Let's begin with a lysine, K12. It sits at the end of a glycine-rich loop in adenosylcobinamide kinase from Sulfoacidibacillus, our target, and loops of this kind typically grip the phosphates of a nucleotide. Our binder is a 63-residue, three-helix miniprotein that settles over this loop and the surfaces beside it.

The effects I describe are determined computationally, from scores of the modelled interface, and not by experiment. The structures are computed too, so whether any of these designs really binds is unknown.

Here is the target: MHLVIGGARSGKTAYAERVALATAERLQVPVTYIATGIALDAEMEARIARHQEARAREFLLCEFPRHLHENLAALDEREHGVLLIDCLSTYLGTLSYDLGDTSSEAMLFDAGMQLIEEIKRYPFPVVVVTTEVGMGIVPLYESARVYRDALGRVNAHFAEMATDVTWLMSGIALALKRNGDLSPCCEIWPMPR

And here is the binder we start from: MTFEEAAKEFKEIGDKYSNGDDSEVDRLQDLQKLLAELMEKDKSFKPEFDKVQFKFQMSQNEN

Modelled complex:
Amino acid sequence: MHLVIGGARSGKTAYAERVALATAERLQVPVTYIATGIALDAEMEARIARHQEARAREFLLCEFPRHLHENLAALDEREHGVLLIDCLSTYLGTLSYDLGDTSSEAMLFDAGMQLIEEIKRYPFPVVVVTTEVGMGIVPLYESARVYRDALGRVNAHFAEMATDVTWLMSGIALALKRNGDLSPCCEIWPMPR
Amino acid sequence: MTFEEAAKEFKEIGDKYSNGDDSEVDRLQDLQKLLAELMEKDKSFKPEFDKVQFKFQMSQNEN
């Protein structure tokens, strides 16, 4: 798995698309874009439709905003090839929204771990986009803090499991991990889990 | 200020913030506090409050 992480408008999606397309071309297999967004109104629906229309020229499309691990388990890998999941943060955000007041860090974390296990079973490369947390507006209400904390934990586990990790900062791609190895300028700093 | 007025302004400033304009971040945070306070006083606002916050959070995940 290749994890692509960055902030809002960091270029993370465009980078991940290039990686997925190049990987699928090298392996001579299909490439599938897995969208995790939902529309709560017509404005959001129109936005999603425009994005997917643009992607349909280069990617097969799957819309799996919910039950992502189950949908991945049901894919025929010969038909779908390399996967680009865009994005983990939106998937967990939708789950948190659906759960409402019953949402907990443990529930969101468990959903992330189920997804890791399905990605491990998938026989072709998987590229996962996620959002860096902790560099923005601090949430002022409990459910947003639960989501932010859960996403931070999930991101750390995805980075540990990934063979490749790329950080997008201001349009600059920094390789944190390649082929299972930390980049020479990087080290593991022990962090609470 | 009404919940609807605060939510509209929050969305407008939130869109600017998501596009890299952080010049009104203090106002954005003030509006988030106000929306949360109004929702706590009248839970009938909760569905719209949750939608407004979800849309903002998802915009932070883009690109």

The binder reaches the target's K12 with the end of helix 3, through the backbones of N61, E62 and N63. Further back along helix 3, F54 sits among the target's I38, L40, M44, G93, T94 and Y97. Helices 1 and 2 lean on the target's loop from I137 to Y141. This starting design is our first incumbent.

## Y17→I and K51→Y

In the incumbent, the binder's Y17 rests against the target's I137, and K51 lies on L40. We replace both.

Note: this pair of substitutions is expected to leave the complex with the target about as strong as before. The incumbent stays.

I17 still covers I137. Y51 still covers L40 and adds a hydrogen bond to D41. Elsewhere, the binder's K11 loses its salt bridge with E43, so a gain and a loss may simply offset each other.

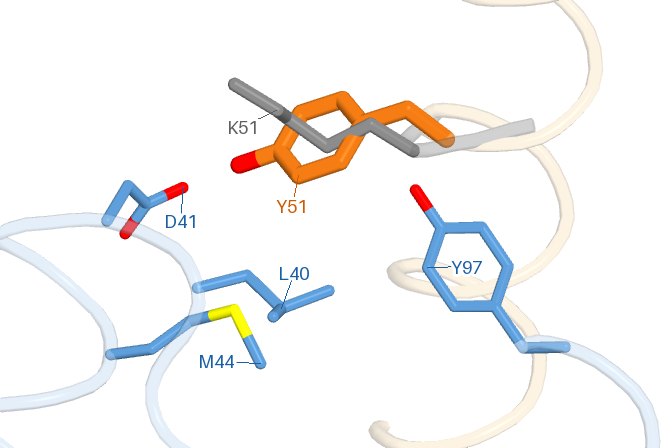
K51→Y in close-up, with the old side chain gray, the new one orange, and the target's L40, D41, M44 and Y97 blue. The close-ups each come from a single predicted structure, whose polar contacts are dashed; the text follows the consensus of the predictions, so the two can differ.

## F54→R and N63→G

F54 fills that pocket between I38 and Y97. N63 packs on the target's R9, while its backbone hydrogen-bonds to S10, G11 and K12.

With both substitutions installed, the binder will, by prediction, prove inferior. The incumbent stays.

R54 hydrogen-bonds to T94 and to the backbone of T90, but no longer packs on I38 or M44. G63 keeps its backbone bonds and gives up R9. A charged arginine probably suits this largely nonpolar pocket less well than a phenylalanine.

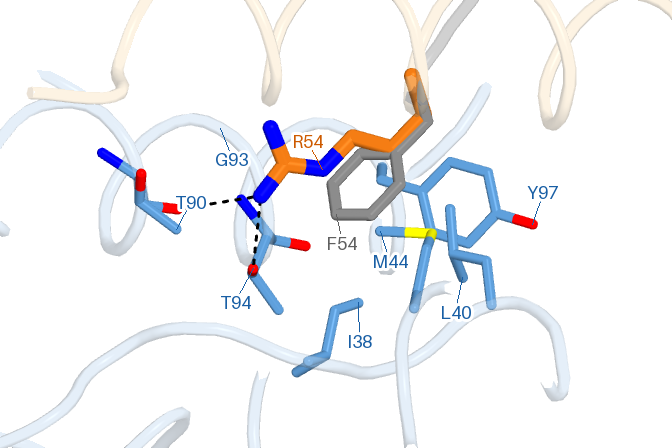
F54→R beside the target's I38, L40, M44, T90, G93, T94 and Y97.

## K46→R, F54→I and E62→Q

K46 forms a salt bridge with the target's D101. F54 is in its pocket. E62 pairs with R47 and also makes backbone hydrogen bonds to R9 and K12.

What this trio produces, where the target is concerned, is far weaker predicted binding. The incumbent stays.

The model can't place this variant with confidence, so there are no new contacts to read. Neutral Q62 can't form a salt bridge with R47, which may contribute, but the three substitutions can't be separated.

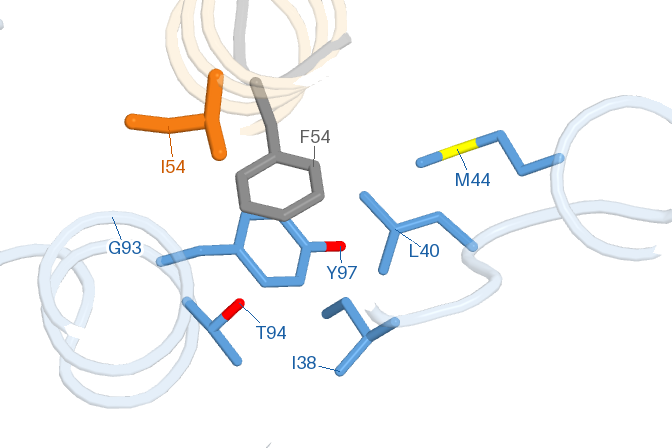
F54→I, drawn with the target's I38, L40, M44, G93, T94 and Y97.

## F54→P and Q57→L

F54 again, this time together with Q57, which hydrogen-bonds to the target's Y141 from further along helix 3.

Note: this pair is expected to weaken the complex severely. The incumbent stays.

Once more the predicted placement is too uncertain to interpret. Proline fits poorly inside a helix, so F54→P may be disturbing the very segment that carries most of the interface.

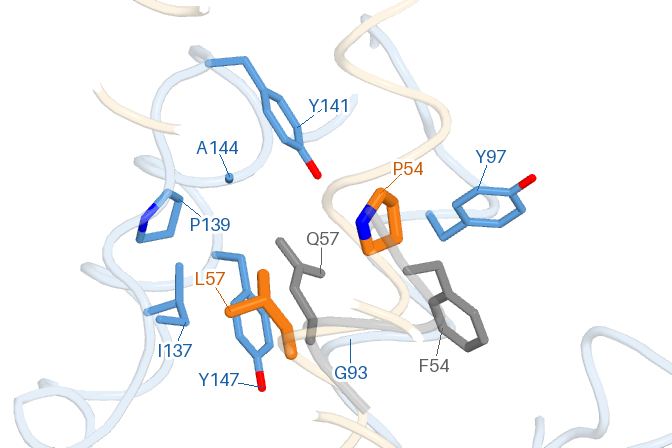
F54→P and Q57→L, with the target's G93, Y97, I137, P139, Y141, A144 and Y147.

## Q32→M, Q53→V and M58→H

Q32 packs on L140 and Y141 and hydrogen-bonds to the backbone of L140. Q53 packs on Y141 and hydrogen-bonds to it. M58 packs on T90 and G93.

With these three installed, the binder is predicted to be an inferior one. The incumbent stays.

M32 shifts to V138, V53 keeps only its packing on Y141, and H58 touches M44 instead. The binder's K55 also loses its salt bridge with E43. The likely cost is polar: neither M32 nor V53 replaces the hydrogen bonds its glutamine made.

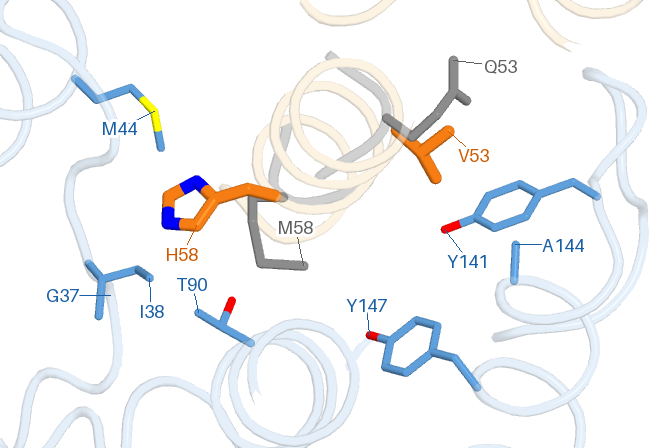
M58→H and Q53→V, near the target's G37, I38, M44, T90, Y141, A144 and Y147.

## Y17→M, K33→I and N61→Q

Y17 covers I137 and K33 covers L140. N61 packs on S89, its side chain hydrogen-bonds to T90 and T131, and its backbone holds K12.

What this variant produces, where the target is concerned, is weaker binding, as modelled. The incumbent stays.

M17 leaves I137, though its backbone now bonds to R9. I33 stays on L140. Q61 keeps K12 and bonds to Y147, but loses its hydrogen bonds to T90 and T131. Glutamine is longer than asparagine, and that extra length may be what costs those two bonds.

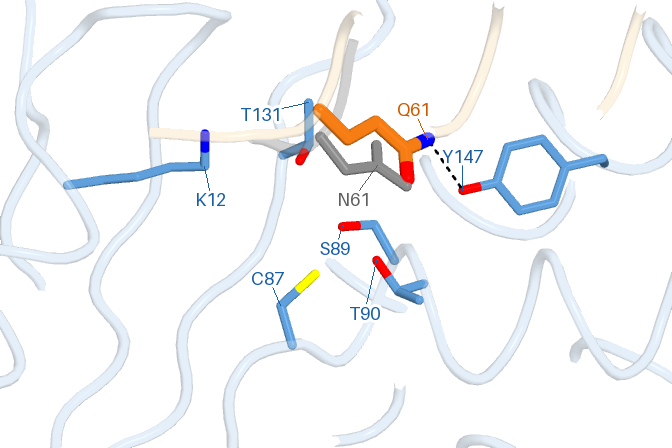
N61→Q among the target's K12, C87, S89, T90, T131 and Y147.

## Q29→Y, F56→D and N63→Y

Q29 packs on I137, and F56 only grazes it. N63 lies against the glycine-rich loop as before.

Note: this trio is expected to weaken the complex greatly. The incumbent stays.

No reliable placement emerges, so the contacts can't tell us why. Tyrosine is much bulkier than asparagine, and position 63 may lack the room, but that is only an inference.

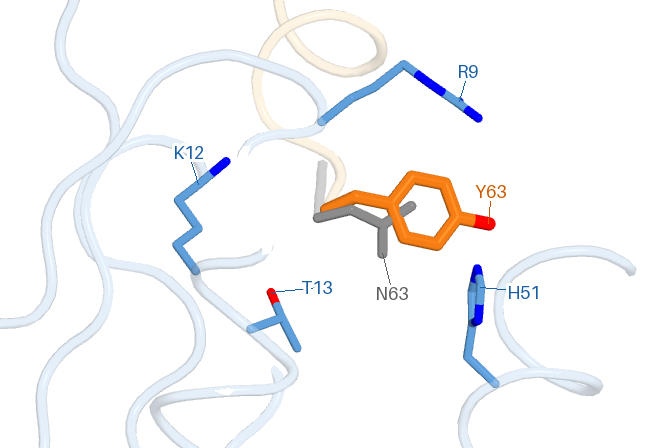
N63→Y, drawn with the target's R9, K12, T13 and H51.

## Q53→I, N61→L and E62→S

Q53 is on Y141, N61 bonds to T90 and T131, and E62 bridges to R47.

With these installed, the binder will prove inferior, according to the prediction. The incumbent stays.

I53 finds no lasting contact. L61 keeps its backbone bond to K12 and gains one to T131, but the bond to T90 is gone. S62 merely brushes A8, R9 and K12. Leucine's side chain can't hydrogen-bond, which may explain part of the loss.

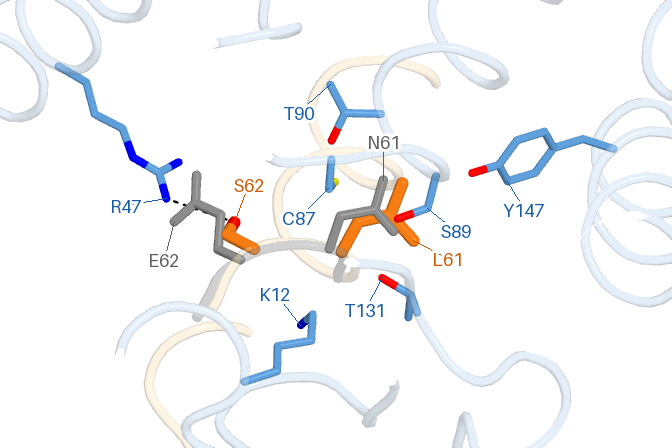
N61→L and E62→S, with the target's K12, R47, C87, S89, T90, T131 and Y147.

## K51→R, F56→L and N61→L

K51 lies on L40, F56 grazes I137, and N61 is back in its usual place.

What the trio produces, where the target is concerned, is weaker predicted binding. The incumbent stays.

R51 keeps L40 and gains a salt bridge with D41. L56 touches nothing steadily. L61 packs on S89 and T131 without any side-chain hydrogen bond, and that missing polarity is again a plausible cost. K11 also loses E43.

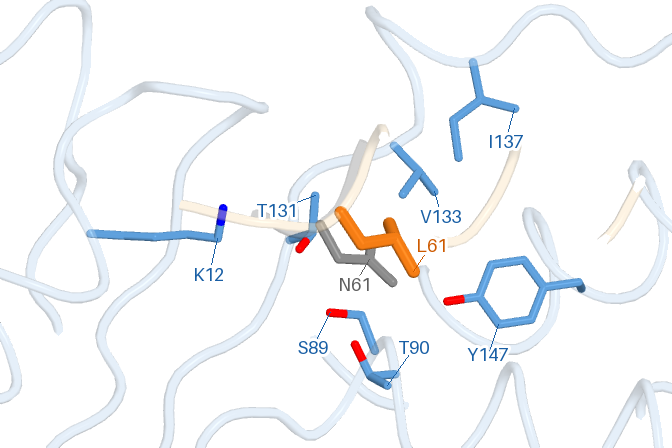
N61→L beside the target's K12, S89, T90, T131, V133, I137 and Y147.

## Q32→E, A36→I and K51→I

Q32 bonds to the backbone of L140 and packs on L140 and Y141. A36 makes no steady contact. K51 lies on L40.

Note: this trio is expected to strengthen the complex with the target. It becomes the new incumbent, so what follows is built on it.

E32 keeps the backbone bond and L140. I36 now packs on L140 and Y141, and I51 covers L40 and Y97. Some contacts with I137 are lost, but the added nonpolar surface probably outweighs them. We can't say which substitution matters most.

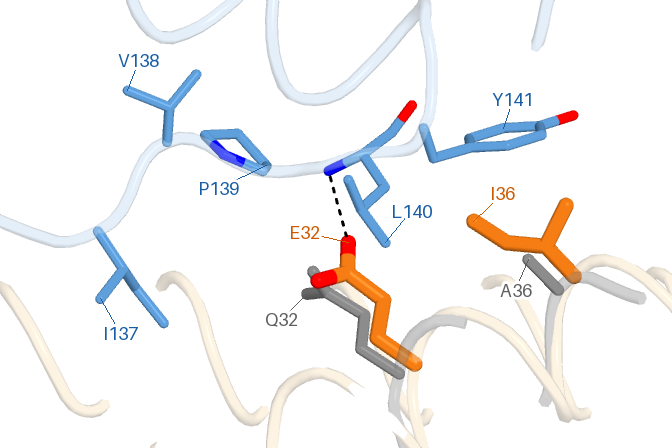
Q32→E and A36→I, facing the target's I137, V138, P139, L140 and Y141.

## K46→N and I51→L

K46 still pairs with D101, and the new I51 covers L40 and Y97.

With both installed, the binder is predicted to be far inferior. The incumbent stays.

Its placement can't be trusted. Neutral asparagine can't form a salt bridge with D101, a likely part of the problem, though I51→L isn't cleared.

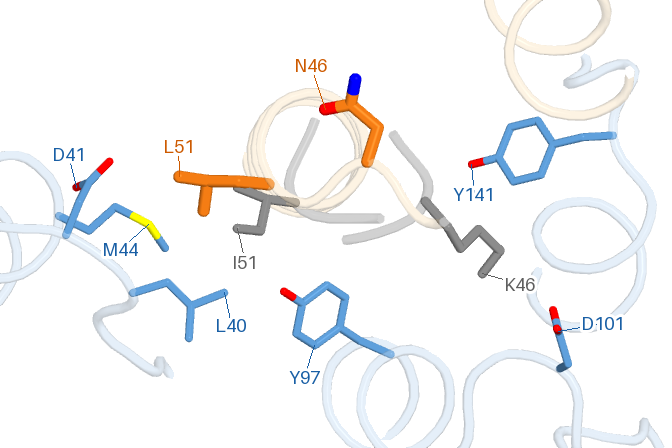
I51→L and K46→N, with the target's L40, D41, M44, Y97, D101 and Y141.

## Y17→W, G20→Y and V25→I

Y17 packs on I137, G20 touches nothing steadily, and V25 just grazes I137.

What this variant produces, where the target is concerned, is much weaker binding in the model. The incumbent stays.

W17 turns to R9, Y20 takes over I137, and I25 makes no steady contact. The binder's N19 loses its hydrogen bond to R9. These shifts fit a loss, but they don't explain its size.

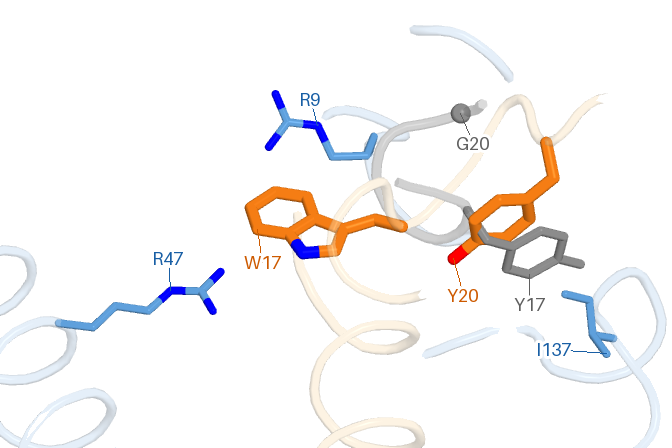
Y17→W and G20→Y near the target's R9, R47 and I137, with the old binder laid onto the new pose.

## Q53→L and Q57→L

In the current incumbent, Q53 barely meets Y141, and Q57 barely meets A144 and Y147.

Note: this pair is expected to strengthen the complex. It becomes the new incumbent.

L53 packs on Y141 and A144, L57 on A144 and Y147. Nearby, M58 reaches Y147, and N63 gains a hydrogen bond to the backbone of T13. Leucine probably suits these nonpolar and aromatic neighbors better than glutamine does.

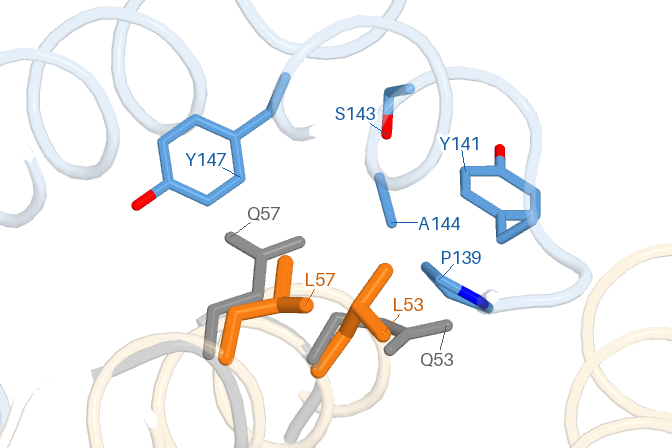
Q57→L and Q53→L, with the target's P139, Y141, S143, A144 and Y147.

## Y17→P and N19→Q

Y17 packs on I137 and hydrogen-bonds to its backbone. N19 hydrogen-bonds to R9.

With these installed, the binder will, by prediction, prove inferior. The incumbent stays.

P17 only skims R9, and Q19 holds nothing steadily. Proline's side chain can't hydrogen-bond, so the bond to I137 is lost, which is a likely part of the cost.

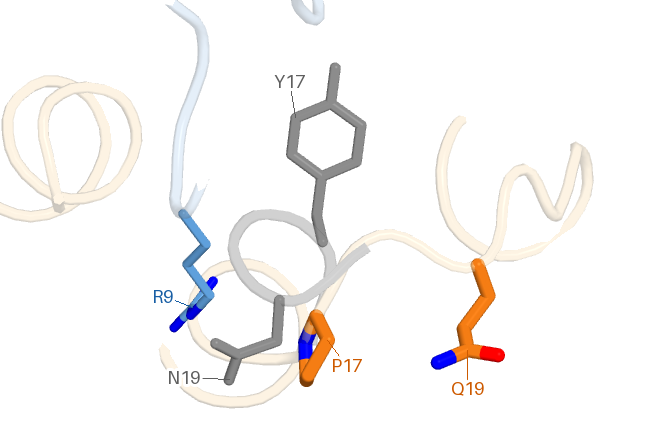
Y17→P and N19→Q by the target's R9, with the old binder laid onto the new pose.

## K11→E and E62→S

K11 pairs with E43. E62 pairs with R47 and bonds through its backbone to R9 and K12.

What this pair produces, where the target is concerned, is roughly unaltered predicted binding. The incumbent stays.

E11 has no steady contact, and S62 keeps only the backbone bonds. Two salt bridges vanish, and the contacts don't show why that costs so little.

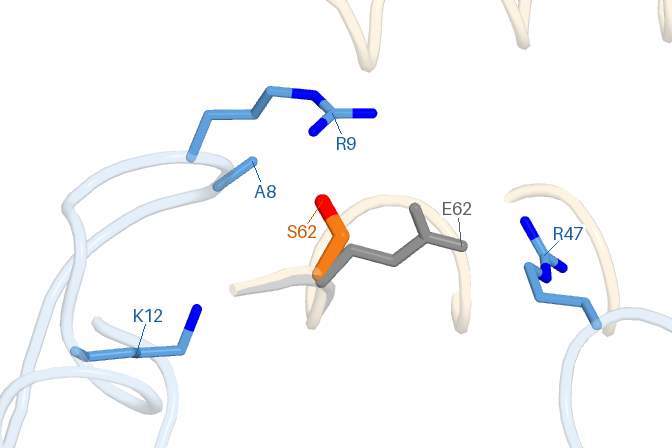
E62→S beside the target's A8, R9, K12 and R47.

## S18→Y, Q29→L and K46→T

S18 brushes A8 and R9, Q29 brushes I137 and L140, and K46 pairs with D101.

Note: this trio is expected to weaken the complex badly. The incumbent stays.

The model finds no dependable placement. Threonine, being neutral, can't form a salt bridge with D101, a plausible contributor among three.

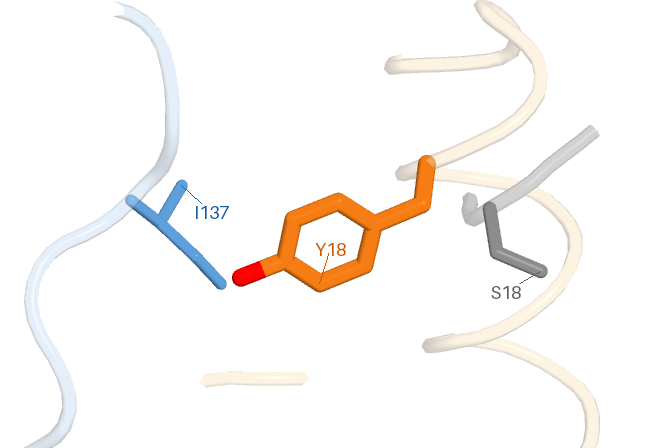
S18→Y near the target's I137, with the variant laid onto the earlier design's pose.

## K11→E and F54→V

K11 pairs with E43, and F54 fills its pocket.

With both installed, the binder is predicted to be inferior. The incumbent stays.

E11 again touches nothing steadily. V54 keeps only Y97, and K55 loses E43. Since K11→E was in a pair that came out level, suspicion falls on F54→V: valine is probably too small to fill the pocket.

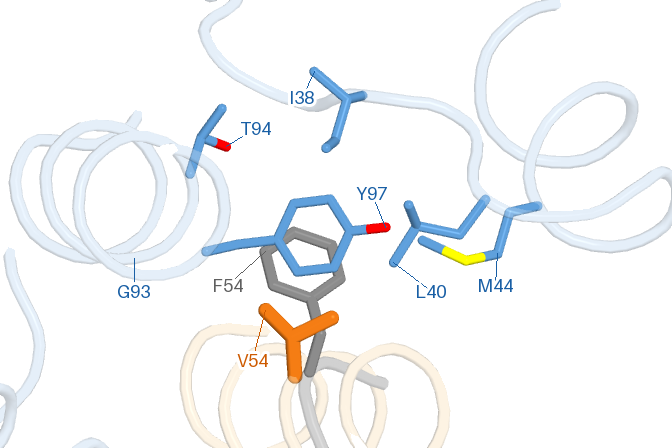
F54→V among the target's I38, L40, M44, G93, T94 and Y97.

## What this target wants

The best design overall is the one that gained L53 and L57, on top of E32, I36 and I51. It is predicted to bind far better than the starting design.

Its sequence is: MTFEEAAKEFKEIGDKYSNGDDSEVDRLQDLEKLLIELMEKDKSFKPEFDIVLFKFLMSQNEN

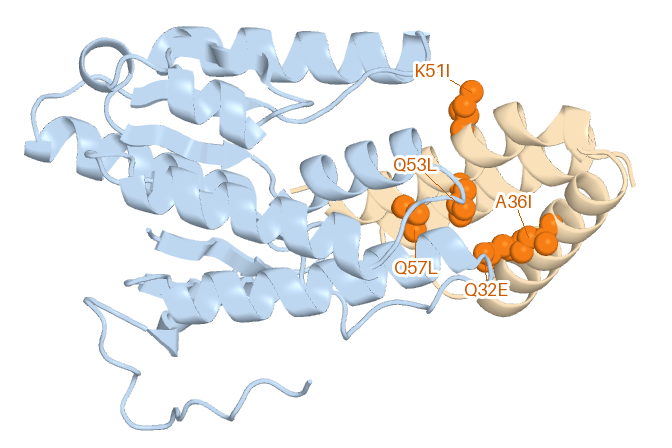
The whole complex, target pale blue and binder pale orange, with the side chains that differ from the start as orange spheres.

So what do the predictions favor? At 54, a phenylalanine in the pocket formed by I38, L40, M44, G93, T94 and Y97. Arginine, isoleucine, proline and valine all appear in losing variants, though always with company. At 46, they favor lysine opposite D101: arginine, asparagine and threonine each belong to a variant that fares far worse, again never alone.

At 61, they favor asparagine, whose side chain reaches T90 and T131; glutamine and leucine both come with losses. At 63, glycine and tyrosine do too. At 17, tyrosine is the safe choice. Isoleucine came out level in its pair, while methionine, tryptophan and proline were in losing variants.

Facing L40 and the stretch from L140 to Y147, nonpolar side chains seem to pay, though they arrived in groups: isoleucine at 36 and 51, leucine at 53 and 57. Shape may matter as well, because valine and isoleucine at 53 were in losing variants, though in an earlier design and with other changes. At 32, a polar side chain that can bond to the backbone of L140 looks best.

The salt bridges from K11 to E43 and from E62 to R47 look less critical, since losing both together changed little. Above all, the predictions advise against proline in the contacting helices, and against trading the phenylalanine at 54 for anything smaller or charged.